User: The target is a ubiquitin-like domain-containing protein from Gnathostomata.

Target sequence: MGRTYQVSVIGMQGEKKTIDVANSEEEFNNMTVEKFKKKLAEKLPQEASDLSALRLLYTSKQLNDTDKFSDHGIKDKAIICIIIRLPGGR

Starting nanobody, numbered sequentially: EVQLQASGGGLVQAGGSLRLSCAASRSNSDIFFMGWYRQAPGKQRELVASIIGDDFTYYPDSVKGRFAISRDNAENTVYLQMNSLKPEDTAVYYCNTRLYGNDEFWGQGTQVTVSS

This is the structural model for those sequences.
Amino acid sequence: MGRTYQVSVIGMQGEKKTIDVANSEEEFNNMTVEKFKKKLAEKLPQEASDLSALRLLYTSKQLNDTDKFSDHGIKDKAIICIIIRLPGGR
Amino acid sequence: EVQLQASGGGLVQAGGSLRLSCAASRSNSDIFFMGWYRQAPGKQRELVASIIGDDFTYYPDSVKGRFAISRDNAENTVYLQMNSLKPEDTAVYYCNTRLYGNDEFWGQGTQVTVSS
Repeated sequence: MGRTYQVSVIGMQGEKKTIDVANSEEEFNNMTVEKFKKKLAEKLPQEASDLSALRLLYTSKQLNDTDKFSDHGIKDKAIICIIIRLPGGR
Repeated sequence: EVQLQASGGGLVQAGGSLRLSCAASRSNSDIFFMGWYRQAPGKQRELVASIIGDDFTYYPDSVKGRFAISRDNAENTVYLQMNSLKPEDTAVYYCNTRLYGNDEFWGQGTQVTVSS
């Protein structure tokens, strides 16, 4: 009997979406950034079609693919920023 | 609740510059997104600059290279430097912020008028 743990993602243009991450605290705390990016690609294919260009920030810190949510203190209902780095530009 | 105070608007000749300021009433540790929008008469409000963290910035093509957003964490203030201004930049400029609690806040607008 678990509950849904969620985060919200917001892009550079101010668009915001809520993403279900896990159904237990243990699964949520052990969620890796890499695995979460794959969830984003499934749920937001327009925003996350190129995982190699996708960057995530939490509290102004860029997240590494091998990090866990718990490594950064990411809690239920946290907000994560999505940055898409385009070729040759900002 | 966050209160936003936007200032720095005014009348300027084409080719000139203005610097807008937007001061937030709360600690910047809760504020993750700050943006500047503008609205000209008869047009929809449009984003002209945004910043996430200290150095991730976005600009639409219409202002890229002319506008620069920056953030002063000690003052909880975001700036918009507007250079090489054109008459089509004439609008009311609004600042916006997003907090971790899903709250969105808007400042009162500041008028920017660019004469030829």

Advisor: All structures and binding changes discussed here are computational predictions, not laboratory measurements.

User: The first trial combines F32A, R98Q and N102G. The binder's Phe32, in CDR1, rests against target Ile10, Ile79 and Cys81. In CDR3, Arg98 hydrogen-bonds to the backbone of target Gly14, and Asn102 to target Lys16. What is your verdict?

Advisor: Favourable: predicted binding rises sharply, making this the current lead. Ala32 and Gly102 only graze the target, while Gln98 meets Ile10 and hydrogen-bonds to Lys16. Binder Glu104 gains a salt bridge with Lys16, and binder Tyr100 gains contact with target Tyr58 and a backbone hydrogen bond with Ile79. Smaller side chains may let CDR3 settle closer, but no single substitution can take the credit.

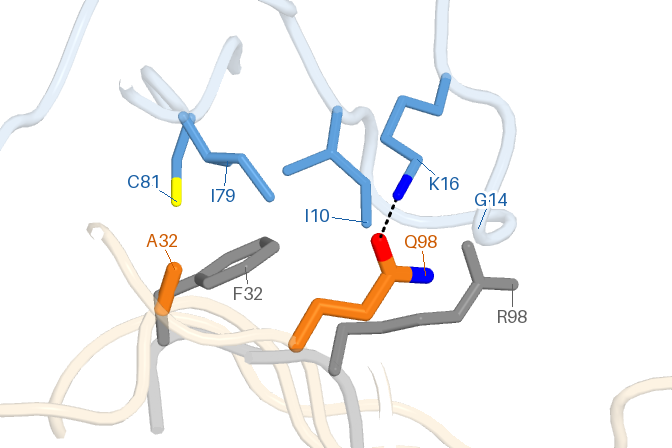
R98Q and F32A near target Ile10, Gly14, Lys16, Ile79 and Cys81, with old side chains gray, new ones orange and target residues blue. These views use one predicted model apiece and draw its polar contacts as dashes; only those that persist from model to model count as bonds in the text.

User: Binder Tyr100 lies against target Tyr58 and Thr59 and hydrogen-bonds to the backbone of Thr59, Ser60 and Ile79. Will the target be bound less tightly after Y100L?

Advisor: Yes, less tightly, by prediction. Leu100 only brushes Ile79, and target Lys16 loses its bonds to Gln98 and Glu104 while gaining one to Gly102's backbone. Tyrosine's ring and hydroxyl probably help position the whole loop.

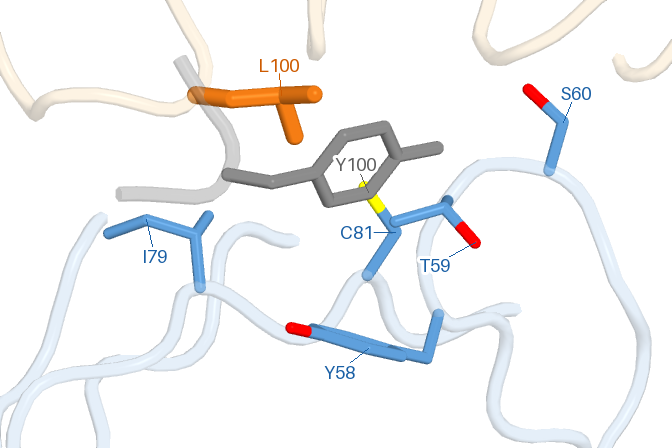
Y100L beside target Tyr58, Thr59, Ser60 and Ile79.

User: Binder Gly102 skims target Lys77 and Ile79. Does the G102Y variant bind more tightly than the current lead?

Advisor: No, it is predicted to bind less tightly. Tyr102 makes fuller contact with both residues, so contacts don't explain the loss. Perhaps the loop benefits from glycine's flexibility.

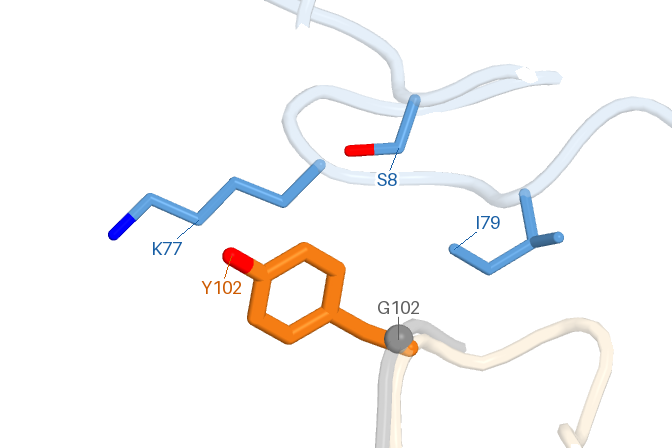
G102Y beside target Lys77 and Ile79.

User: In CDR2, binder Ile52 nestles against target Met12, Cys81 and Ile83. How would you judge I52D?

Advisor: Very unfavourable: predicted binding falls steeply. The variant cannot be placed reliably on the target, probably because burying a charge among nonpolar side chains is costly.

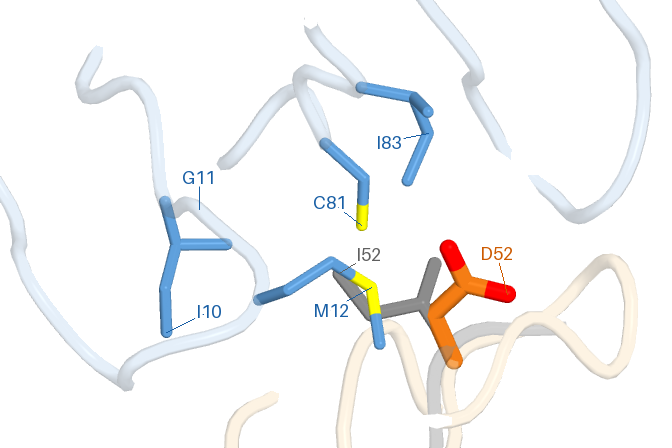
I52D laid onto the earlier design's pose, near target Met12, Cys81 and Ile83.

User: The binder's own Tyr58, in CDR2, contacts target Met12 and Gln13. Does Y58F weaken binding?

Advisor: No, predicted binding is about equal, and the lead stays. Phe58 keeps both contacts, suggesting the hydroxyl is dispensable.

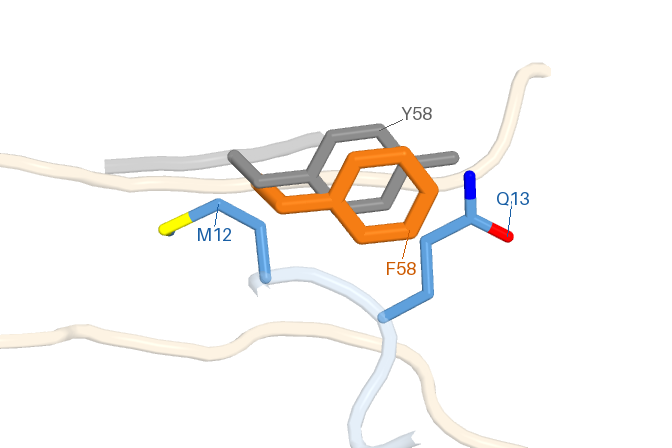
Binder Y58F beside target Met12 and Gln13.

User: Binder Phe56, also in CDR2, touches target Met12, Leu57 and Ile83. Does F56I give tighter binding than the current lead?

Advisor: No, predicted binding is much the same. Ile56 keeps Met12 and Ile83 but loses Leu57, so a smaller hydrophobic side chain seems sufficient.

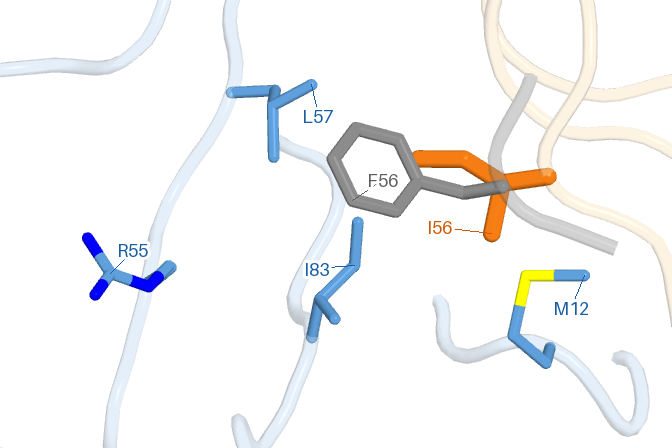
F56I near target Met12, Leu57 and Ile83.

User: What verdict would you give I52L, replacing the isoleucine that sits against target Met12, Cys81 and Ile83?

Advisor: Favourable: predicted binding rises greatly, and this becomes the current lead. Leu52 keeps those contacts and also reaches Ile10 and Gly11. Elsewhere, binder Phe33 meets Gln13, Tyr100 meets Cys81, and Asp54 hydrogen-bonds to Ser60. Leucine branches farther from the backbone than isoleucine, which probably fits this hydrophobic patch better and lets the neighbouring residues seat themselves.

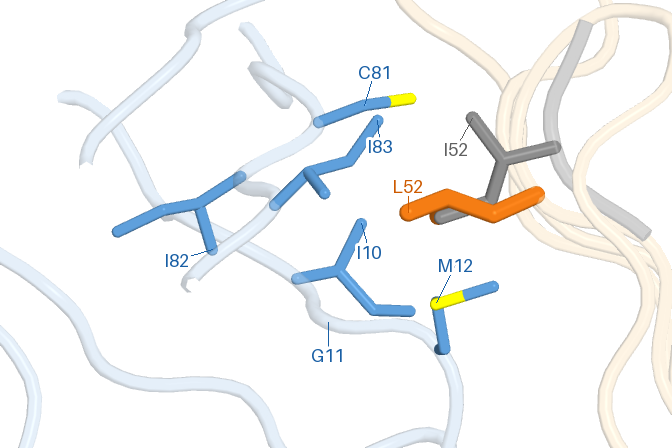
I52L among target Ile10, Gly11, Met12, Cys81 and Ile83.

User: The next trial combines L52Y, D54R and Y58I in CDR2. Leu52 occupies that patch, Asp54 bonds to target Ser60, and binder Tyr58 touches Met12 and Gln13. Will the target be bound less tightly?

Advisor: Yes, far less tightly in the prediction, with no dependable binding arrangement. Tyrosine may be too bulky at 52, though the charge reversal at 54 or the change at 58 could contribute.

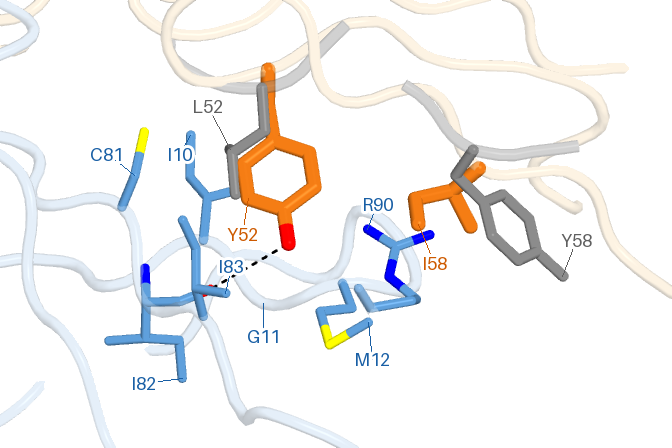
L52Y and Y58I, with target Ile10, Met12, Cys81 and Ile83.

User: Leu52 spans target Ile10, Gly11, Met12, Cys81 and Ile83. Does the L52N variant bind more tightly than the current lead?

Advisor: No, less tightly, as modelled. Asn52 retains only Met12. Nearby contacts rearrange: target Ser60 bonds to the backbone of binder Gly53 instead of Asp54, and Phe56 leaves Leu57. Asparagine resembles leucine in shape, so its polarity is the likely problem.

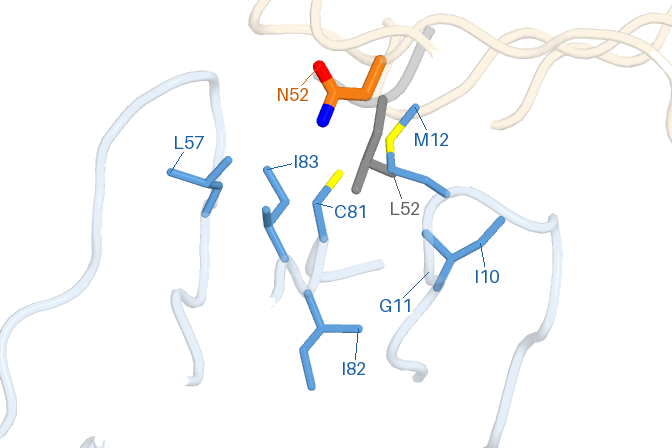
L52N among target Ile10, Met12, Cys81 and Ile83.

User: Binder Leu99, in CDR3, has only a glancing contact with target Ile79. What is your verdict on L99F?

Advisor: Neutral: predicted binding is flat. Phe99 is equally marginal, so the ring seems to find little to grip. Binder Phe56 loses a contact with target Arg55 at no evident cost.

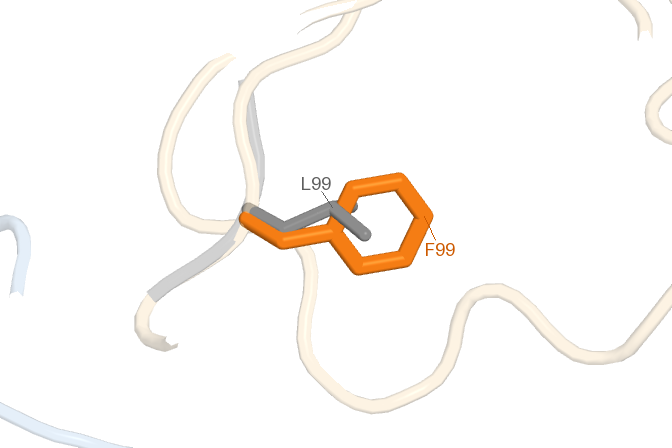
L99F, with no target residue close enough to be drawn.

User: Now that the lead carries Leu52, does Y58F loosen binding? Binder Tyr58 still lies against target Met12 and Gln13.

Advisor: No, the predicted hold is about as tight. Phe58 preserves both contacts, though Phe56 loses Arg55. Again the hydroxyl appears unnecessary.

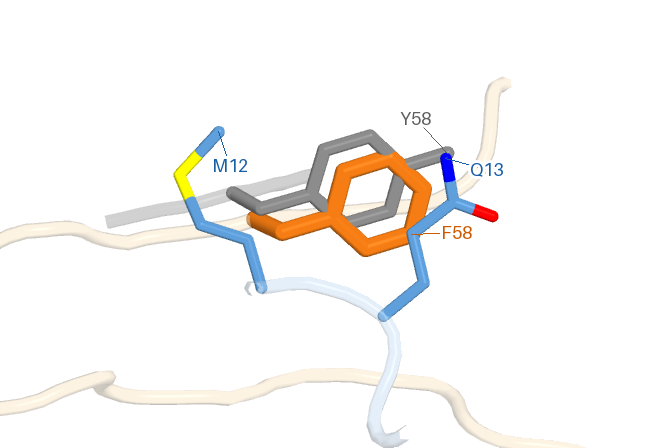
Binder Y58F next to target Met12 and Gln13.

User: Consider L99F, Y100F and G102P together. Leu99 grazes target Ile79, and Gly102 grazes Lys77 and Ile79. Tyr100 contacts target Tyr58, Thr59 and Cys81 and bonds to the backbone of Ser60 and Ile79. Does this variant bind more tightly than the lead?

Advisor: No, it is predicted to bind much less tightly. Phe100 keeps the ring contacts but neither hydrogen bond, while Phe99 and Pro102 hardly reach the target. Since L99F alone is neutral, the missing hydroxyl, proline's rigidity or both are the likelier causes.

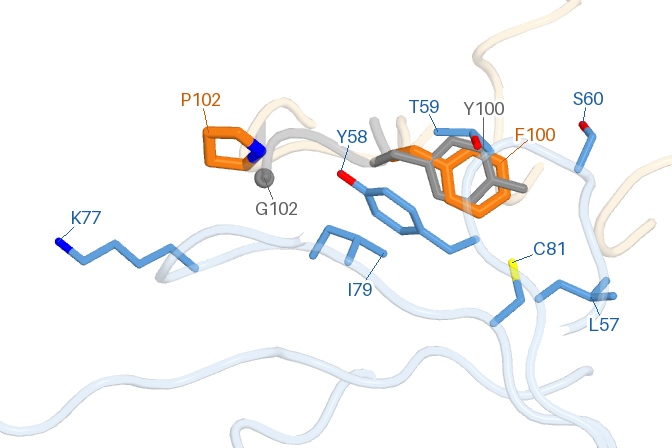
Y100F and G102P near target Tyr58, Thr59, Ser60, Lys77 and Ile79.

User: Binder Gln98 touches target Ile10 and hydrogen-bonds to Lys16. How would you rate Q98Y?

Advisor: Neutral, with predicted binding about level. Tyr98 contacts Ile10, Lys16 and Ile79, but the hydrogen bond and Glu104's salt bridge to Lys16 disappear. Added nonpolar contact may offset those losses.

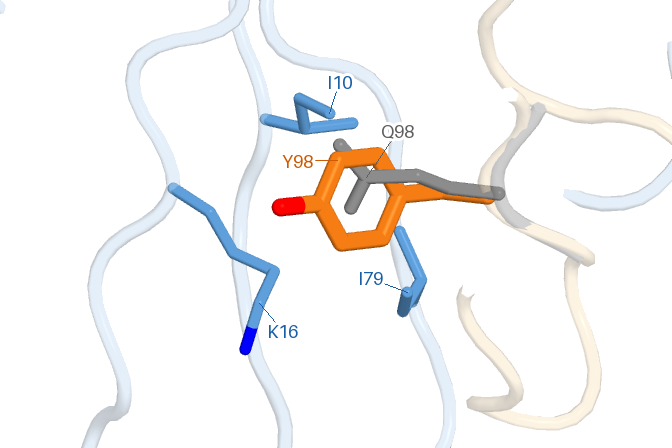
Q98Y beside target Ile10, Lys16 and Ile79.

User: Will the target be held less tightly after Y58N, which replaces the binder ring lying against Met12 and Gln13?

Advisor: No, about equally tightly in the prediction. Asn58 touches only Met12, and Phe56 loses Arg55. Even the ring appears optional here.

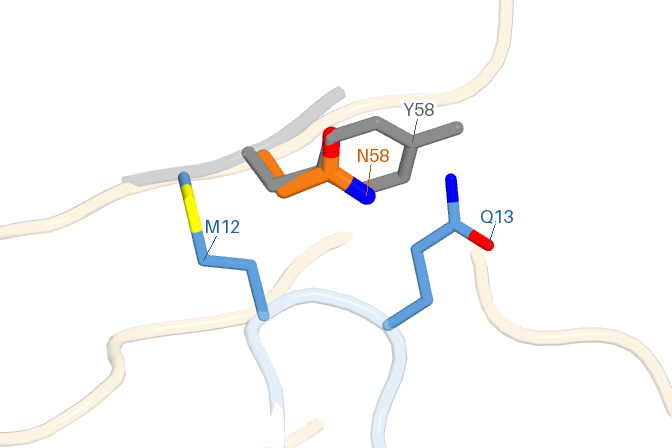
Binder Y58N beside target Met12 and Gln13.

User: Binder Phe33, in CDR1, covers target Ile10, Gln13 and Gly14. Does F33Y bind more tightly than the current lead?

Advisor: No, predicted binding is similar. Tyr33 covers the same residues, and its hydroxyl seems tolerated without adding anything.

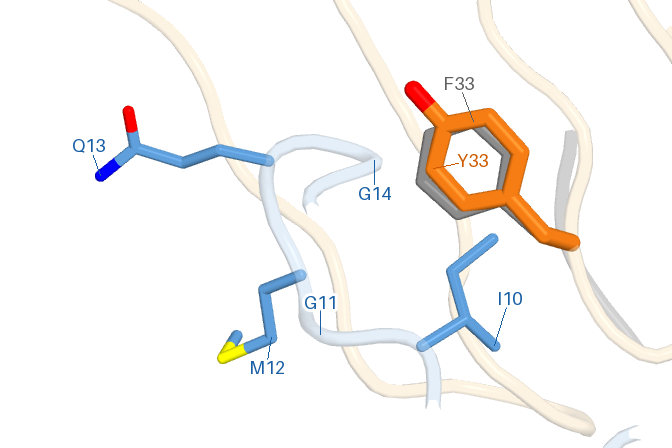
F33Y near target Ile10, Gln13 and Gly14.

User: What about L52F, F56T and Q98R together? Leu52 fills the patch around target Met12 and Cys81, Phe56 contacts Arg55, Leu57 and Ile83, and Gln98 meets Ile10 and bonds to Lys16.

Advisor: Unfavourable: predicted binding drops heavily. Phe52 keeps only Met12 and Cys81, Thr56 only Ile83, and Arg98 only Ile10. The neighbouring contacts that arrived with Leu52 vanish too. A ring may fit poorly at 52, and arginine may be repelled by Lys16, but the effects cannot be separated.

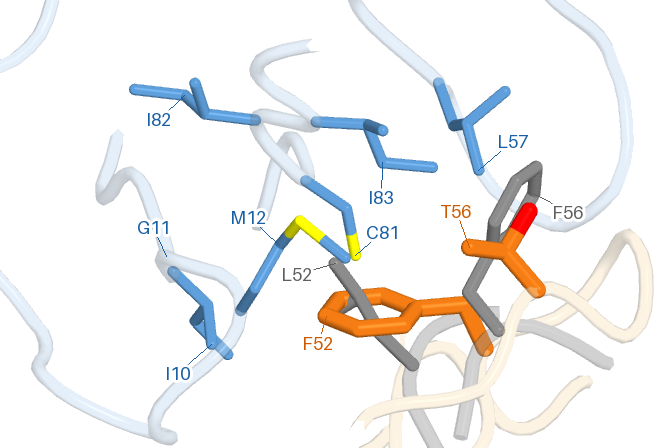
L52F and F56T near target Met12, Leu57, Cys81 and Ile83.

User: Binder Asp54 hydrogen-bonds to target Ser60. Does D54Q weaken binding?

Advisor: No, predicted binding hardly moves. Gln54 touches Ser60 without the bond, and Phe56 loses Arg55. Neither the charge nor this hydrogen bond seems essential.

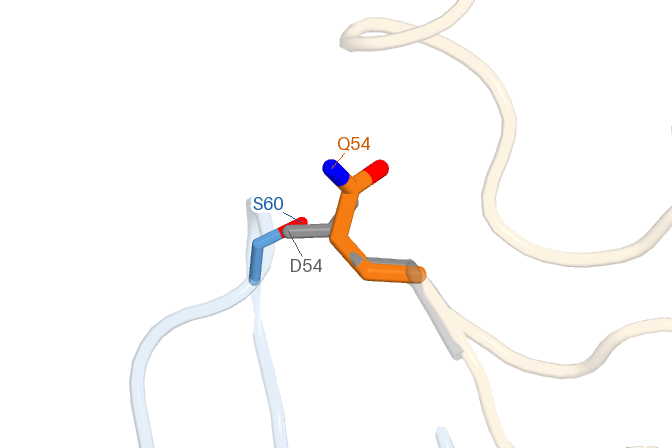
D54Q beside target Ser60.

User: Take F33L, S50T and L52F. Phe33 covers target Ile10, Gln13 and Gly14, Ser50 in CDR2 hydrogen-bonds to Met12's backbone, and Leu52 sits in the hydrophobic patch. Does this variant bind more tightly than the lead?

Advisor: No, far less tightly by prediction, and no trustworthy pose emerges. All three positions border the target's stretch from Ile10 to Gly14, so reshaping them together may spoil the fit. Which matters most is unresolved.

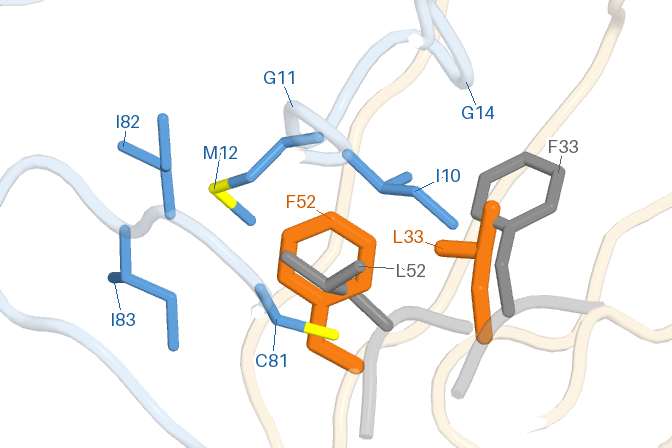
L52F and F33L, with target Ile10, Met12, Gly14 and Cys81.

User: Which design is best overall, and what does this target want from a binder?

Advisor: The best design carries F32A, I52L, R98Q and N102G. It has a confidently modelled interface and is predicted to bind far better than the start.

Final sequence: EVQLQASGGGLVQAGGSLRLSCAASRSNSDIAFMGWYRQAPGKQRELVASILGDDFTYYPDSVKGRFAISRDNAENTVYLQMNSLKPEDTAVYYCNTQLYGGDEFWGQGTQVTVSS

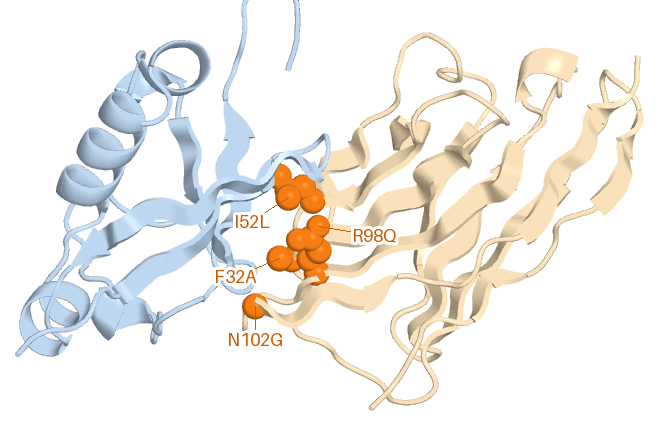
The whole final complex, with the target pale blue, the binder pale orange and side chains that differ from the start as orange spheres.

The predictions favor two anchors. One is leucine at binder position 52, against the target's hydrophobic Ile10, Met12, Cys81 and Ile83. The other is tyrosine at 100, lying against target Tyr58, Thr59 and Cys81 and hydrogen-bonding to the backbone of Ser60 and Ile79. They also favor glycine at 102 and, as part of a joint change, alanine at 32.

Around these, the binder's Ser50 bonds to Met12's backbone and framework Leu47 touches Gln13, though neither is tested alone. Gln98 and Glu104 engage target Lys16, but tyrosine at 98 does about as well. Either phenylalanine or tyrosine suits 33, and phenylalanine or isoleucine suits 56. Positions 54, 58 and 99 tolerate the single substitutions tried.

The predictions argue against aspartate or asparagine at 52, leucine at 100 and tyrosine at 102. Aromatic rings at 52 also look risky, although they appear only alongside other substitutions.